A tryptophan on one of the helices of the DUF7674 domain-containing protein from Pontibacter is the landmark of this site, touched by both chains of the starting antibody Fv. Every structure and every effect on binding described here is computed, not measured.

Target sequence: MLSEQESIEIMLKLFPEFKDKLEEHRDSWGDNKYEFGLEMAQFSSLAYDKIKSGTEEDIIKLADFAEQMLADGNEIVRWAVKYEYLENITNNDGERDFPIERFTKKLKPLSVEFCKELDKGWGTKTTGIY

Starting Fv: VH: QVQLQESGPGLVKPSETLSLTCTVSGFSDKSDSYHWVRQAPGKGLEWLGVIRLNGKSAYNTPFTSRLTISVDTSKNQFSLKLSSVTAADTAVYYCARMDLGREFHWGQGTLVTVSS VL: EIVLTQSPDFQSVTPKEKVTITCRASQSVIYRLHWYQQKPDQSPKLLIKHADTLESGIPSRFSGSGSGTDFTLTINSLEAEDAATYYCQQVYPYPFTFGQGTKLEIK

Folding the sequences together gives this model.
Amino acid sequence: MLSEQESIEIMLKLFPEFKDKLEEHRDSWGDNKYEFGLEMAQFSSLAYDKIKSGTEEDIIKLADFAEQMLADGNEIVRWAVKYEYLENITNNDGERDFPIERFTKKLKPLSVEFCKELDKGWGTKTTGIY
Amino acid sequence: QVQLQESGPGLVKPSETLSLTCTVSGFSDKSDSYHWVRQAPGKGLEWLGVIRLNGKSAYNTPFTSRLTISVDTSKNQFSLKLSSVTAADTAVYYCARMDLGREFHWGQGTLVTVSS
Amino acid sequence: EIVLTQSPDFQSVTPKEKVTITCRASQSVIYRLHWYQQKPDQSPKLLIKHADTLESGIPSRFSGSGSGTDFTLTINSLEAEDAATYYCQQVYPYPFTFGQGTKLEIK
Repeated sequence: MLSEQESIEIMLKLFPEFKDKLEEHRDSWGDNKYEFGLEMAQFSSLAYDKIKSGTEEDIIKLADFAEQMLADGNEIVRWAVKYEYLENITNNDGERDFPIERFTKKLKPLSVEFCKELDKGWGTKTTGIY
Repeated sequence: QVQLQESGPGLVKPSETLSLTCTVSGFSDKSDSYHWVRQAPGKGLEWLGVIRLNGKSAYNTPFTSRLTISVDTSKNQFSLKLSSVTAADTAVYYCARMDLGREFHWGQGTLVTVSS
Repeated sequence: EIVLTQSPDFQSVTPKEKVTITCRASQSVIYRLHWYQQKPDQSPKLLIKHADTLESGIPSRFSGSGSGTDFTLTINSLEAEDAATYYCQQVYPYPFTFGQGTKLEIK
């Protein structure tokens, strides 16, 4: 199973520019493993920007990242990709100028299943997965 | 530096609806969530529910039939309505904003007394 | 619903002593547990976030530990200003819940 550190390494390989966000965040924090959820939240902010103005290749990488973390991540990684990544991104569903379907239509089965689980809990319907 | 301020009547009669408003200094981050928490005199903290700016909400189980939380982005406000109140609903009511780090930023709280 | 049970409910303590407060969750919250200090007529003040991370501006005599279901707040060398009520809070799944509180008084 992928560890928190291995997941960070994957983020950096997919998007080297994430290093700047990560260094700014870590300047305020120690080497604490609980920081991983917050680092995943920073990556979700990068995902938001890419969904708005990035390439289709960027969006594919972001969707496939979610599926890989759900399939192969340890308990902490799987939790973080659910609640610090997928939920954070889909909370912007319905925002003007946020073309969420670029992302949600590329989601794979584990990611789609989780978004449907969120919808049942919230009474909502994530755009692009039904 | 988010500021939150609760406002509303300090006294509500039994069986009526308790209505509070939280004014926020600004709704700048769509990832934030907005919460109500209460504390009966001499008692512990009780989470009531949450709303996001897109209208997604969740309520603590005892309150699902009586509680409505709403948001008005044009006024930088979110609100609480609790129907059919009794003396057991007497409490200090806090609004709070939760950021991406799941960290609460609390208002000052406002006491609401339910009494005839 | 995840129930958080704190121990003790109340403790009268002498300055400079070490104080330990526990919080037990009915189900795993991984590390999504915060500790608050609350003084009369004040909003709760965050001390420890995510089980063991000290909030900026909080004295180093405060520390947190634990994961899963068993969590501990420690005050090393208690000071008079630490007289307050302490709450744990889980922020993992909704509904968010708080422990019942632990009141510390100074002898």

Antibody residues carry H: for the heavy chain or L: for the light chain, and are numbered sequentially along each chain, not by an antibody scheme. Target residues, such as that tryptophan, Trp122, have no prefix. Each round mutates the template, meaning the best design so far, and is compared with it.

Q: In CDR-H2, H:Lys56 hydrogen-bonds to Asn91 and rests against Trp122 and Thr124. What does H:Lys56Tyr do?

A: It is predicted to diminish binding, and the starting design remains the template. The variant cannot be placed reliably on the target, so its contacts are unknown. A rigid ring may be unable to copy the way lysine lies along tryptophan while reaching Asn91 with its tip.

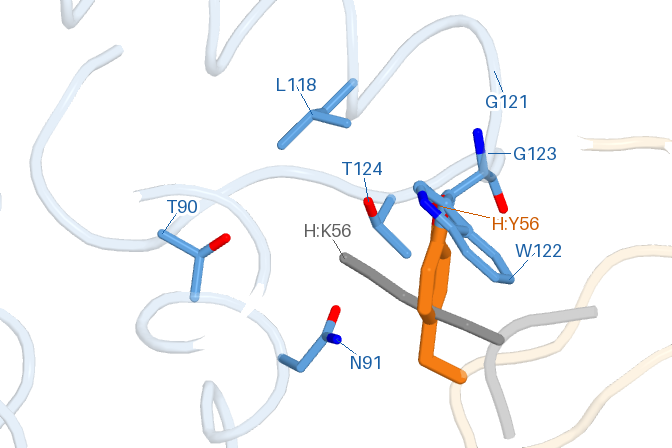
H:Lys56Tyr near Asn91, Trp122 and Thr124, with the old side chain gray, the new one orange and target residues blue. In every panel, a dashed line is a polar contact in that particular model; the text counts only contacts that most of the models share.

Q: L:Asp52, in CDR-L2, has no consistent contact with the target. How does L:Asp52Ser fare?

A: It comes out behind in the prediction, with no dependable bound structure. The mutation removes a negative charge, but the template's contacts do not explain the loss.

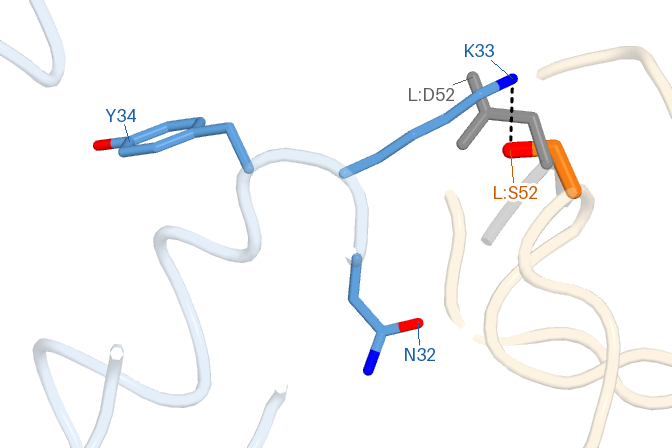
L:Asp52Ser with target residues Asn32, Lys33 and Tyr34.

Q: H:Arg52 in CDR-H2 lies against Asn91, and H:Gly101 in CDR-H3 grazes Leu38. What follows from H:Arg52Ala + H:Gly101Tyr?

A: Predicted binding is weaker, and the Fv's placement is uncertain. Alanine may be too short to reach Asn91, or tyrosine too bulky for a glycine's place. The two effects cannot be separated.

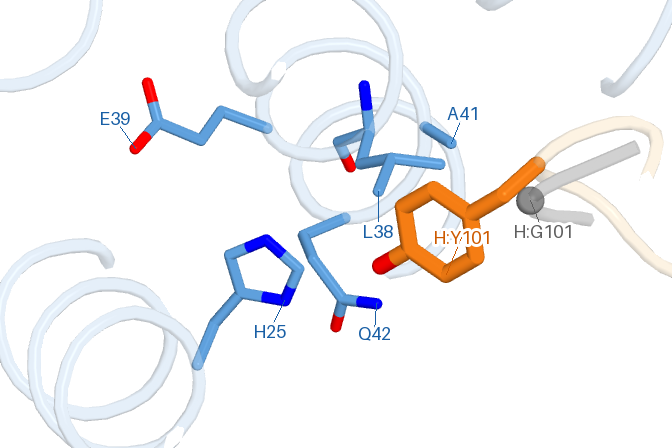
H:Gly101Tyr, overlaid on the template's pose, near Leu38, Glu39 and Gln42.

Q: H:Asn54, also in CDR-H2, hydrogen-bonds to the backbone of Asn91, the residue that H:Lys56 bonds to. What about H:Asn54Asp + H:Lys56Ser?

A: The pair is expected to hurt. No trustworthy complex emerges, but either mutation could loosen the hold on Asn91: aspartate lacks asparagine's hydrogen-bond donor, and serine lacks lysine's reach.

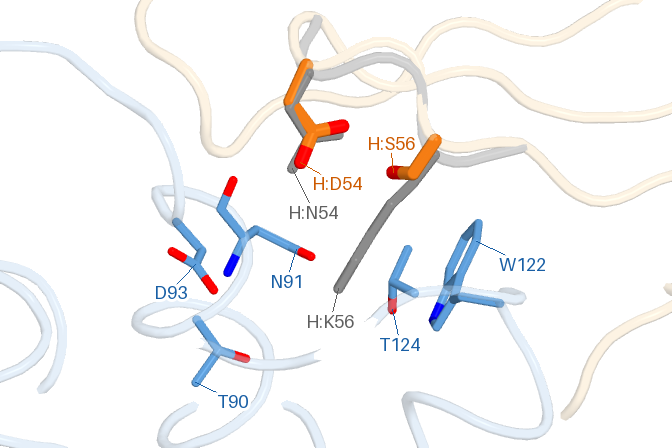
H:Asn54Asp + H:Lys56Ser, overlaid on the template's pose, beside Asn91, Asp93 and Trp122.

Q: H:Lys56Leu puts a purely hydrophobic side chain where lysine meets Asn91, Trp122 and Thr124. What is the result?

A: The variant is predicted to bind more weakly, and its contacts are unresolved. Leucine could in principle sit against tryptophan, but its side chain cannot hydrogen-bond to Asn91.

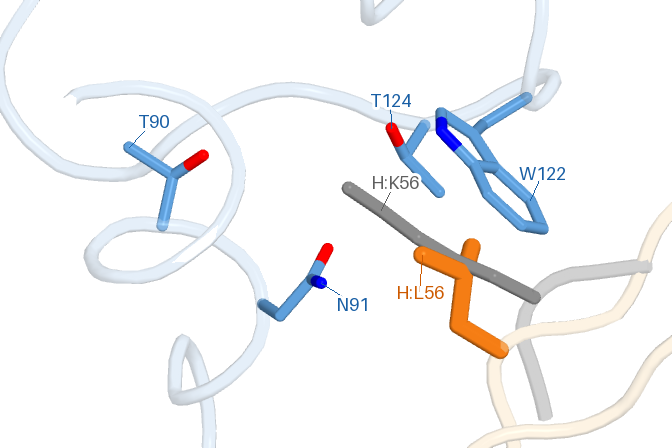
H:Lys56Leu among Thr90, Asn91, Trp122 and Thr124.

Q: In CDR-H1, H:Lys30 only brushes Asn92 and Glu95. How does H:Lys30Asn compare?

A: The prediction puts it behind the template, without settling on a binding arrangement. A shorter, neutral side chain may give up an attraction to acidic Glu95.

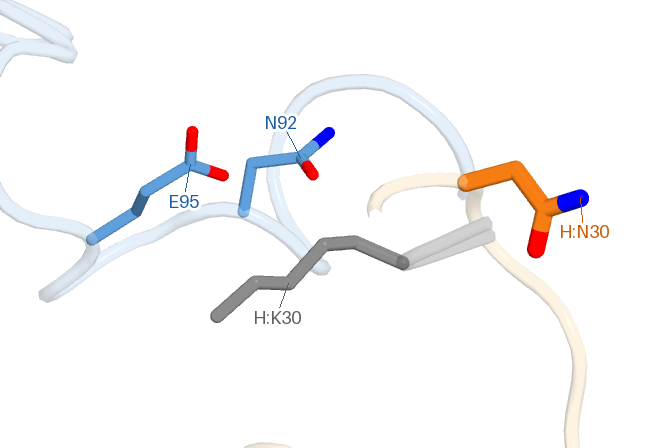
H:Lys30Asn, overlaid on the template's pose, with Asn92 and Glu95.

Q: What does H:Lys30Asp do, reversing the charge next to Asn92 and Glu95?

A: It is expected to hurt, and the bound geometry is unclear. Aspartate could repel Glu95, though losing lysine's length and positive charge would account for both results at this position.

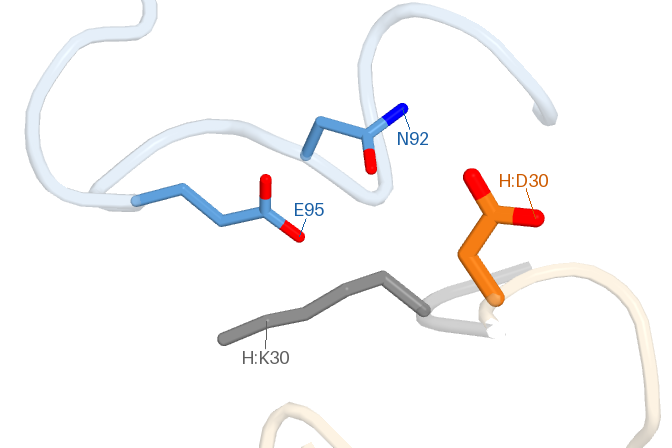
H:Lys30Asp beside Asn92 and Glu95.

Q: H:Val50 in CDR-H2 touches Trp122, while H:Asn54 bonds to the Asn91 backbone. What comes of H:Val50Tyr + H:Asn54Leu?

A: Together they are predicted to diminish binding, so the starting design is still the template. With no reliable structure, the cause stays open: tyrosine might crowd Trp122, and leucine cannot supply asparagine's hydrogen bond.

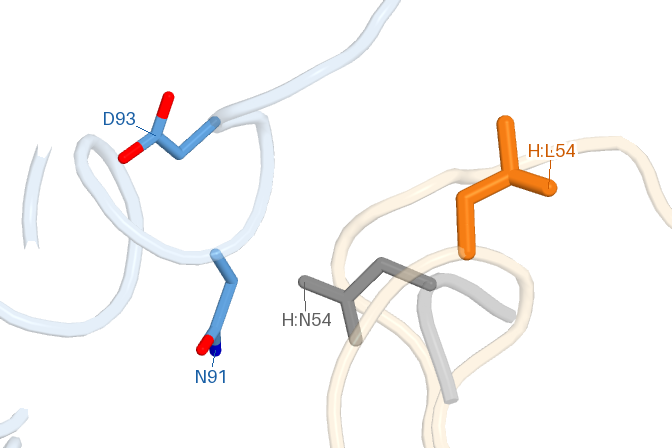
H:Asn54Leu, overlaid on the template's pose, near Asn91 and Asp93.

Q: From CDR-L3, L:Tyr94 also leans on Trp122. What does L:Tyr94Arg do?

A: Predicted binding is far stronger, and this variant becomes the template. Arginine keeps the contact with Trp122 and adds a salt bridge to Glu87. The likely advantage is that its long, positively charged side chain suits both an aromatic ring and the acid beside it.

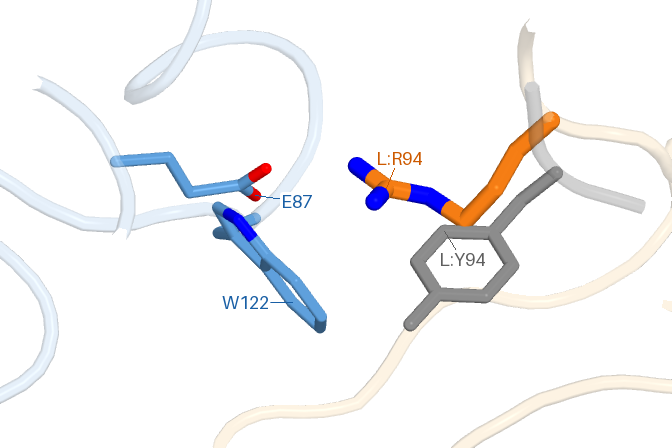
L:Tyr94Arg with Glu87 and Trp122.

Q: H:Ser31 in CDR-H1 makes no lasting target contact. How does H:Ser31Leu fare?

A: It comes out far behind in the prediction. Leucine reaches Asn88 and H:Lys30 now meets Tyr48, but L:Ile30 loses touch with Ile76. Added bulk on the heavy-chain side may shift the Fv at the light chain's expense.

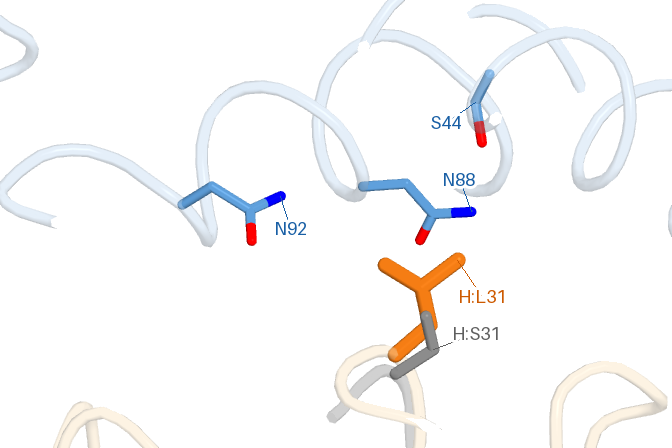
H:Ser31Leu near Ser44, Asn88 and Asn92.

Q: What if that serine changes together with H:Gly101, which skims Leu38, in H:Ser31Leu + H:Gly101Ser?

A: This design is predicted to bind much more weakly. The leucine meets Ser45 and the new serine meets Leu38. H:Lys30 gains Tyr48 and a salt bridge to Asp49, and H:Asn54 bonds to the Asp93 backbone. However, L:Ser28 loses its hydrogen bond to Glu75, and L:Ile30 leaves Glu75 and Ile76. Both designs with H:Leu31 gain heavy-chain contacts while shedding CDR-L1 contacts, apparently a poor trade.

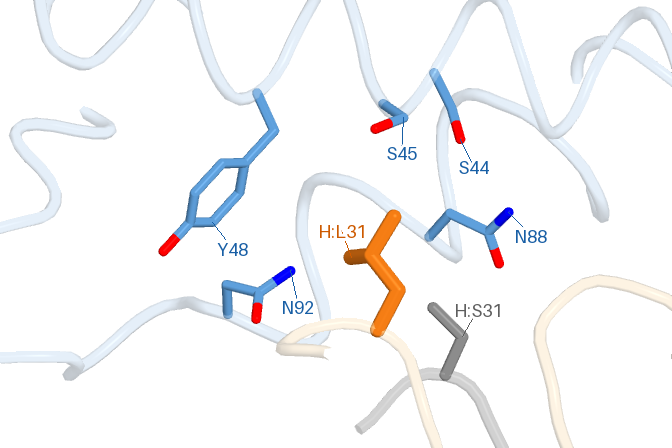
H:Ser31Leu with Ser45, Tyr48 and Asn88.

Q: In CDR-L1, L:Ile30 nestles against Glu75, Ile76 and Trp79. What is the effect of L:Ile30Phe?

A: It is expected to hurt a great deal. Phenylalanine touches the same residues, but L:Ser28 loses its bond to Glu75 and L:Tyr31 its contact with Ile76. The larger ring probably pushes its neighbors away from this helix.

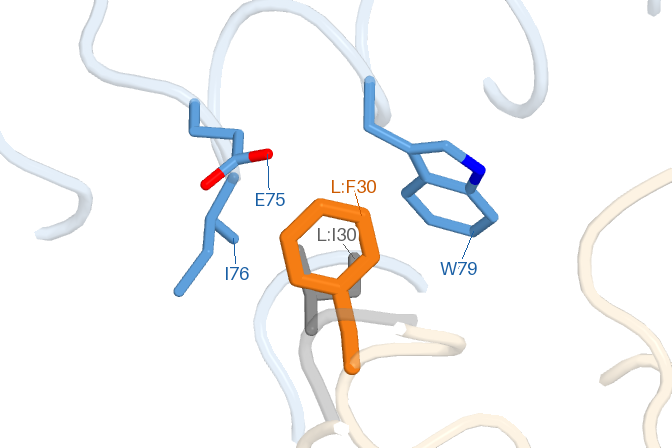
L:Ile30Phe beside Glu75, Ile76 and Trp79.

Q: In CDR-H2, H:Ser57 lightly contacts Gly121 and Trp122, and H:Ala58 sits against Trp122. How does H:Ser57Met + H:Ala58Phe do?

A: Predicted binding is weaker. Methionine stays at the fringe, while phenylalanine covers Gly121 as well as Trp122. These contacts do not explain the decline, and neither mutation can be blamed individually.

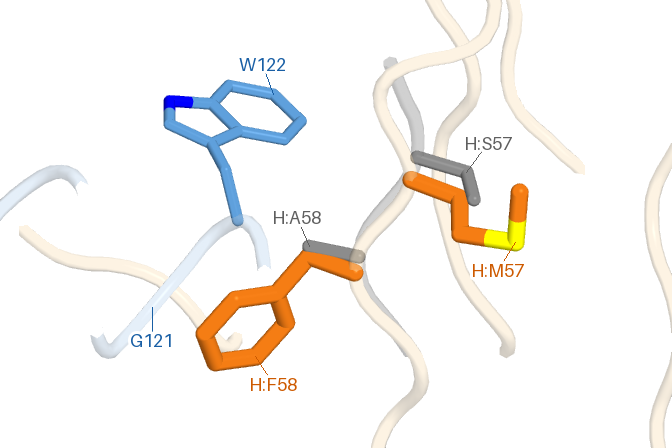
H:Ser57Met + H:Ala58Phe with Gly121 and Trp122.

Q: L:Tyr31 in CDR-L1 lies against Glu35 and Ile76, and hydrogen-bonds to Glu35 and the Gly37 backbone. What happens with L:Tyr31His?

A: The mutation is predicted to diminish binding sharply. Histidine retains only the hydrogen bond to Glu35. Across the interface, H:Lys56 switches its bond from Asn91 to the Thr90 backbone. The smaller ring seems unable to span the patch that tyrosine covers.

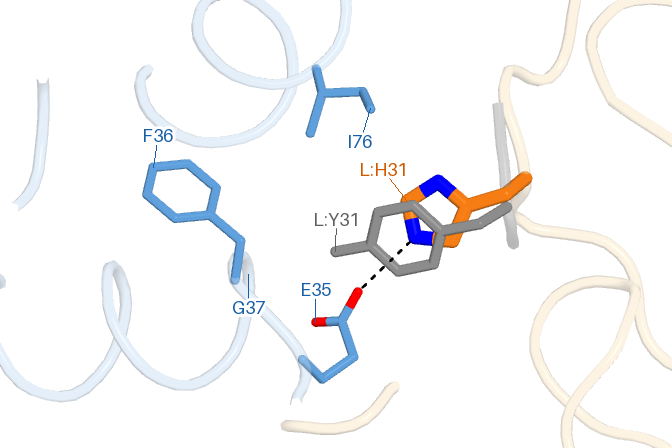
L:Tyr31His among Glu35, Gly37 and Ile76.

Q: L:Arg32 in CDR-L1 forms salt bridges with Glu35 and Glu84 and rests on Trp79, while L:Thr53 in CDR-L2 touches Lys33. What about L:Arg32Leu + L:Thr53Gln?

A: The pair is predicted to boost binding and joins L:Arg94 in the template. Leucine gives up the salt bridges but fits against Tyr34 and Trp79. Glutamine hydrogen-bonds to the backbones of Asp31 and Lys33 and touches Asn32. H:Arg102 in CDR-H3 gains Tyr34, and L:Tyr31 exchanges Glu35 for Lys33 and Tyr34. A closer fit to this target loop plausibly outweighs the lost charge pairs, though neither mutation can take the credit alone.

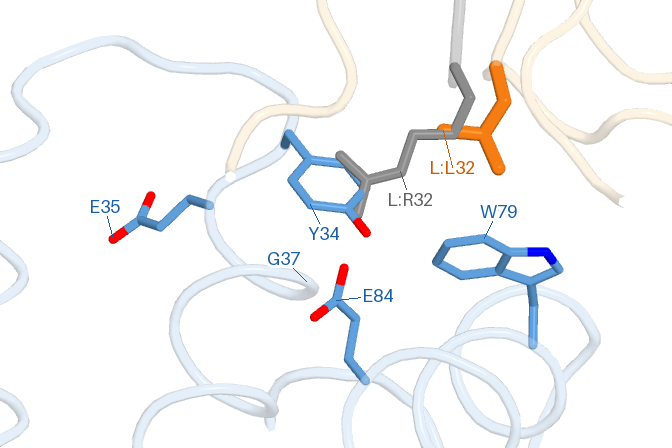
L:Arg32Leu with Tyr34, Glu35, Trp79 and Glu84.

Q: L:Arg94 pairs with Glu87 and lies against Trp122. What does restoring the starting residue, L:Arg94Tyr, do in this template?

A: Predicted binding is about the same, and the template keeps arginine. Tyrosine holds on to Trp122 without the salt bridge. Arginine's large earlier advantage therefore seems to depend on context. Perhaps the bridge matters less once the light chain grips the loop around Tyr34, but the local contacts do not show why.

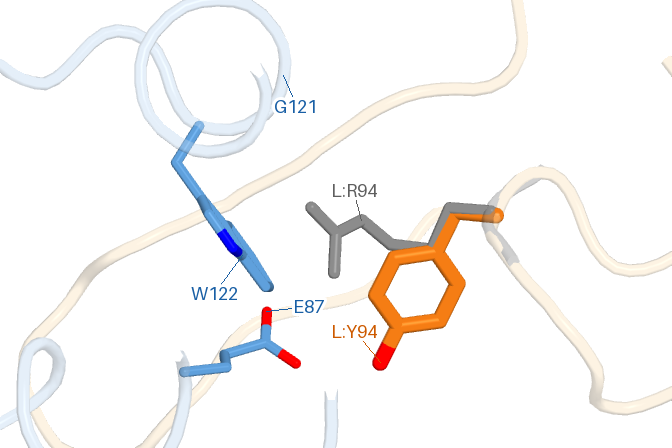
L:Arg94Tyr near Glu87, Gly121 and Trp122.

Q: H:Lys56 still bonds to Asn91 and lies along Trp122. How does H:Lys56Glu fare?

A: It falls far behind in the prediction and is not kept. Glutamate hardly reaches Asn91 and leaves Trp122, while H:Lys30 loses a hydrogen bond to Asn92. As with tyrosine, serine and leucine here, what is probably missing is a long, flexible side chain ending in a positive hydrogen-bond donor.

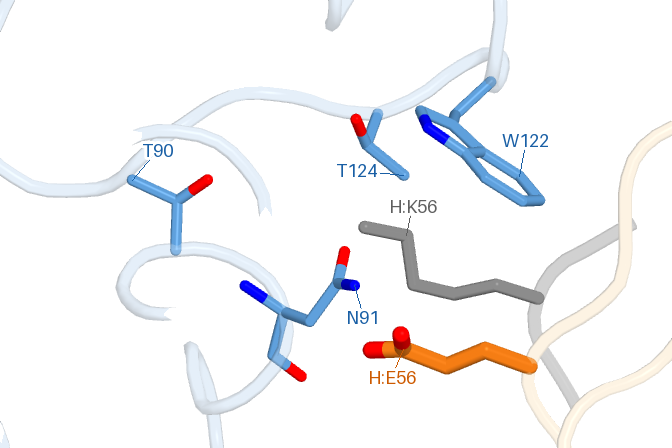
H:Lys56Glu with Thr90, Asn91, Trp122 and Thr124.

Q: Which design ranks highest overall?

A: The one carrying L:Arg32Leu + L:Thr53Gln + L:Tyr94Arg, with its heavy chain unchanged. It is predicted to bind far more tightly than the start, and its interface is modelled with confidence.

Final Fv: VH: QVQLQESGPGLVKPSETLSLTCTVSGFSDKSDSYHWVRQAPGKGLEWLGVIRLNGKSAYNTPFTSRLTISVDTSKNQFSLKLSSVTAADTAVYYCARMDLGREFHWGQGTLVTVSS VL: EIVLTQSPDFQSVTPKEKVTITCRASQSVIYLLHWYQQKPDQSPKLLIKHADQLESGIPSRFSGSGSGTDFTLTINSLEAEDAATYYCQQVYPRPFTFGQGTKLEIK

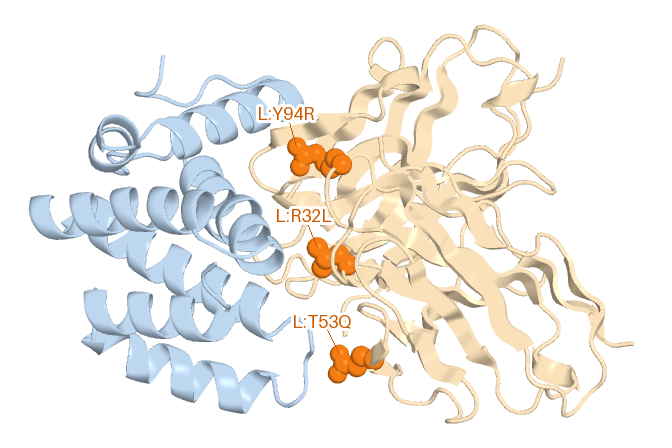
The whole final complex, with the target pale blue, the Fv pale orange and the side chains that differ from the start as orange spheres.

Q: What does this target want from a binder?

A: Around Trp122 and Asn91, the predictions favor small side chains at H:Val50 and H:Ala58, long basic ones at H:Arg52 and H:Lys56, and an amide at H:Asn54. The evidence is firmest for H:Lys56, since the others change only in pairs. Positive residues also suit the nearby acids: H:Lys30 pairs with Glu95 and L:Arg94 with Glu87, although tyrosine does about as well at the latter position in the final design.

Around Trp79, Ile76 and Tyr34, they favor hydrophobic and aromatic side chains of fitting size, namely L:Ile30, L:Tyr31, L:Leu32 and L:Tyr92, with further packing from H:Arg102. Polar residues secure the edges: L:Ser28 bonds to Glu75, L:Asp52 now forms a salt bridge with Lys33, and L:Gln53 reaches that loop's backbone.

The predictions argue against replacing H:Lys30, H:Lys56 or L:Asp52, enlarging H:Ser31 or L:Ile30, enlarging H:Ser57 and H:Ala58 together, and shortening L:Tyr31. They particularly disfavor added bulk that costs CDR-L1 its contacts with Glu75 and Ile76.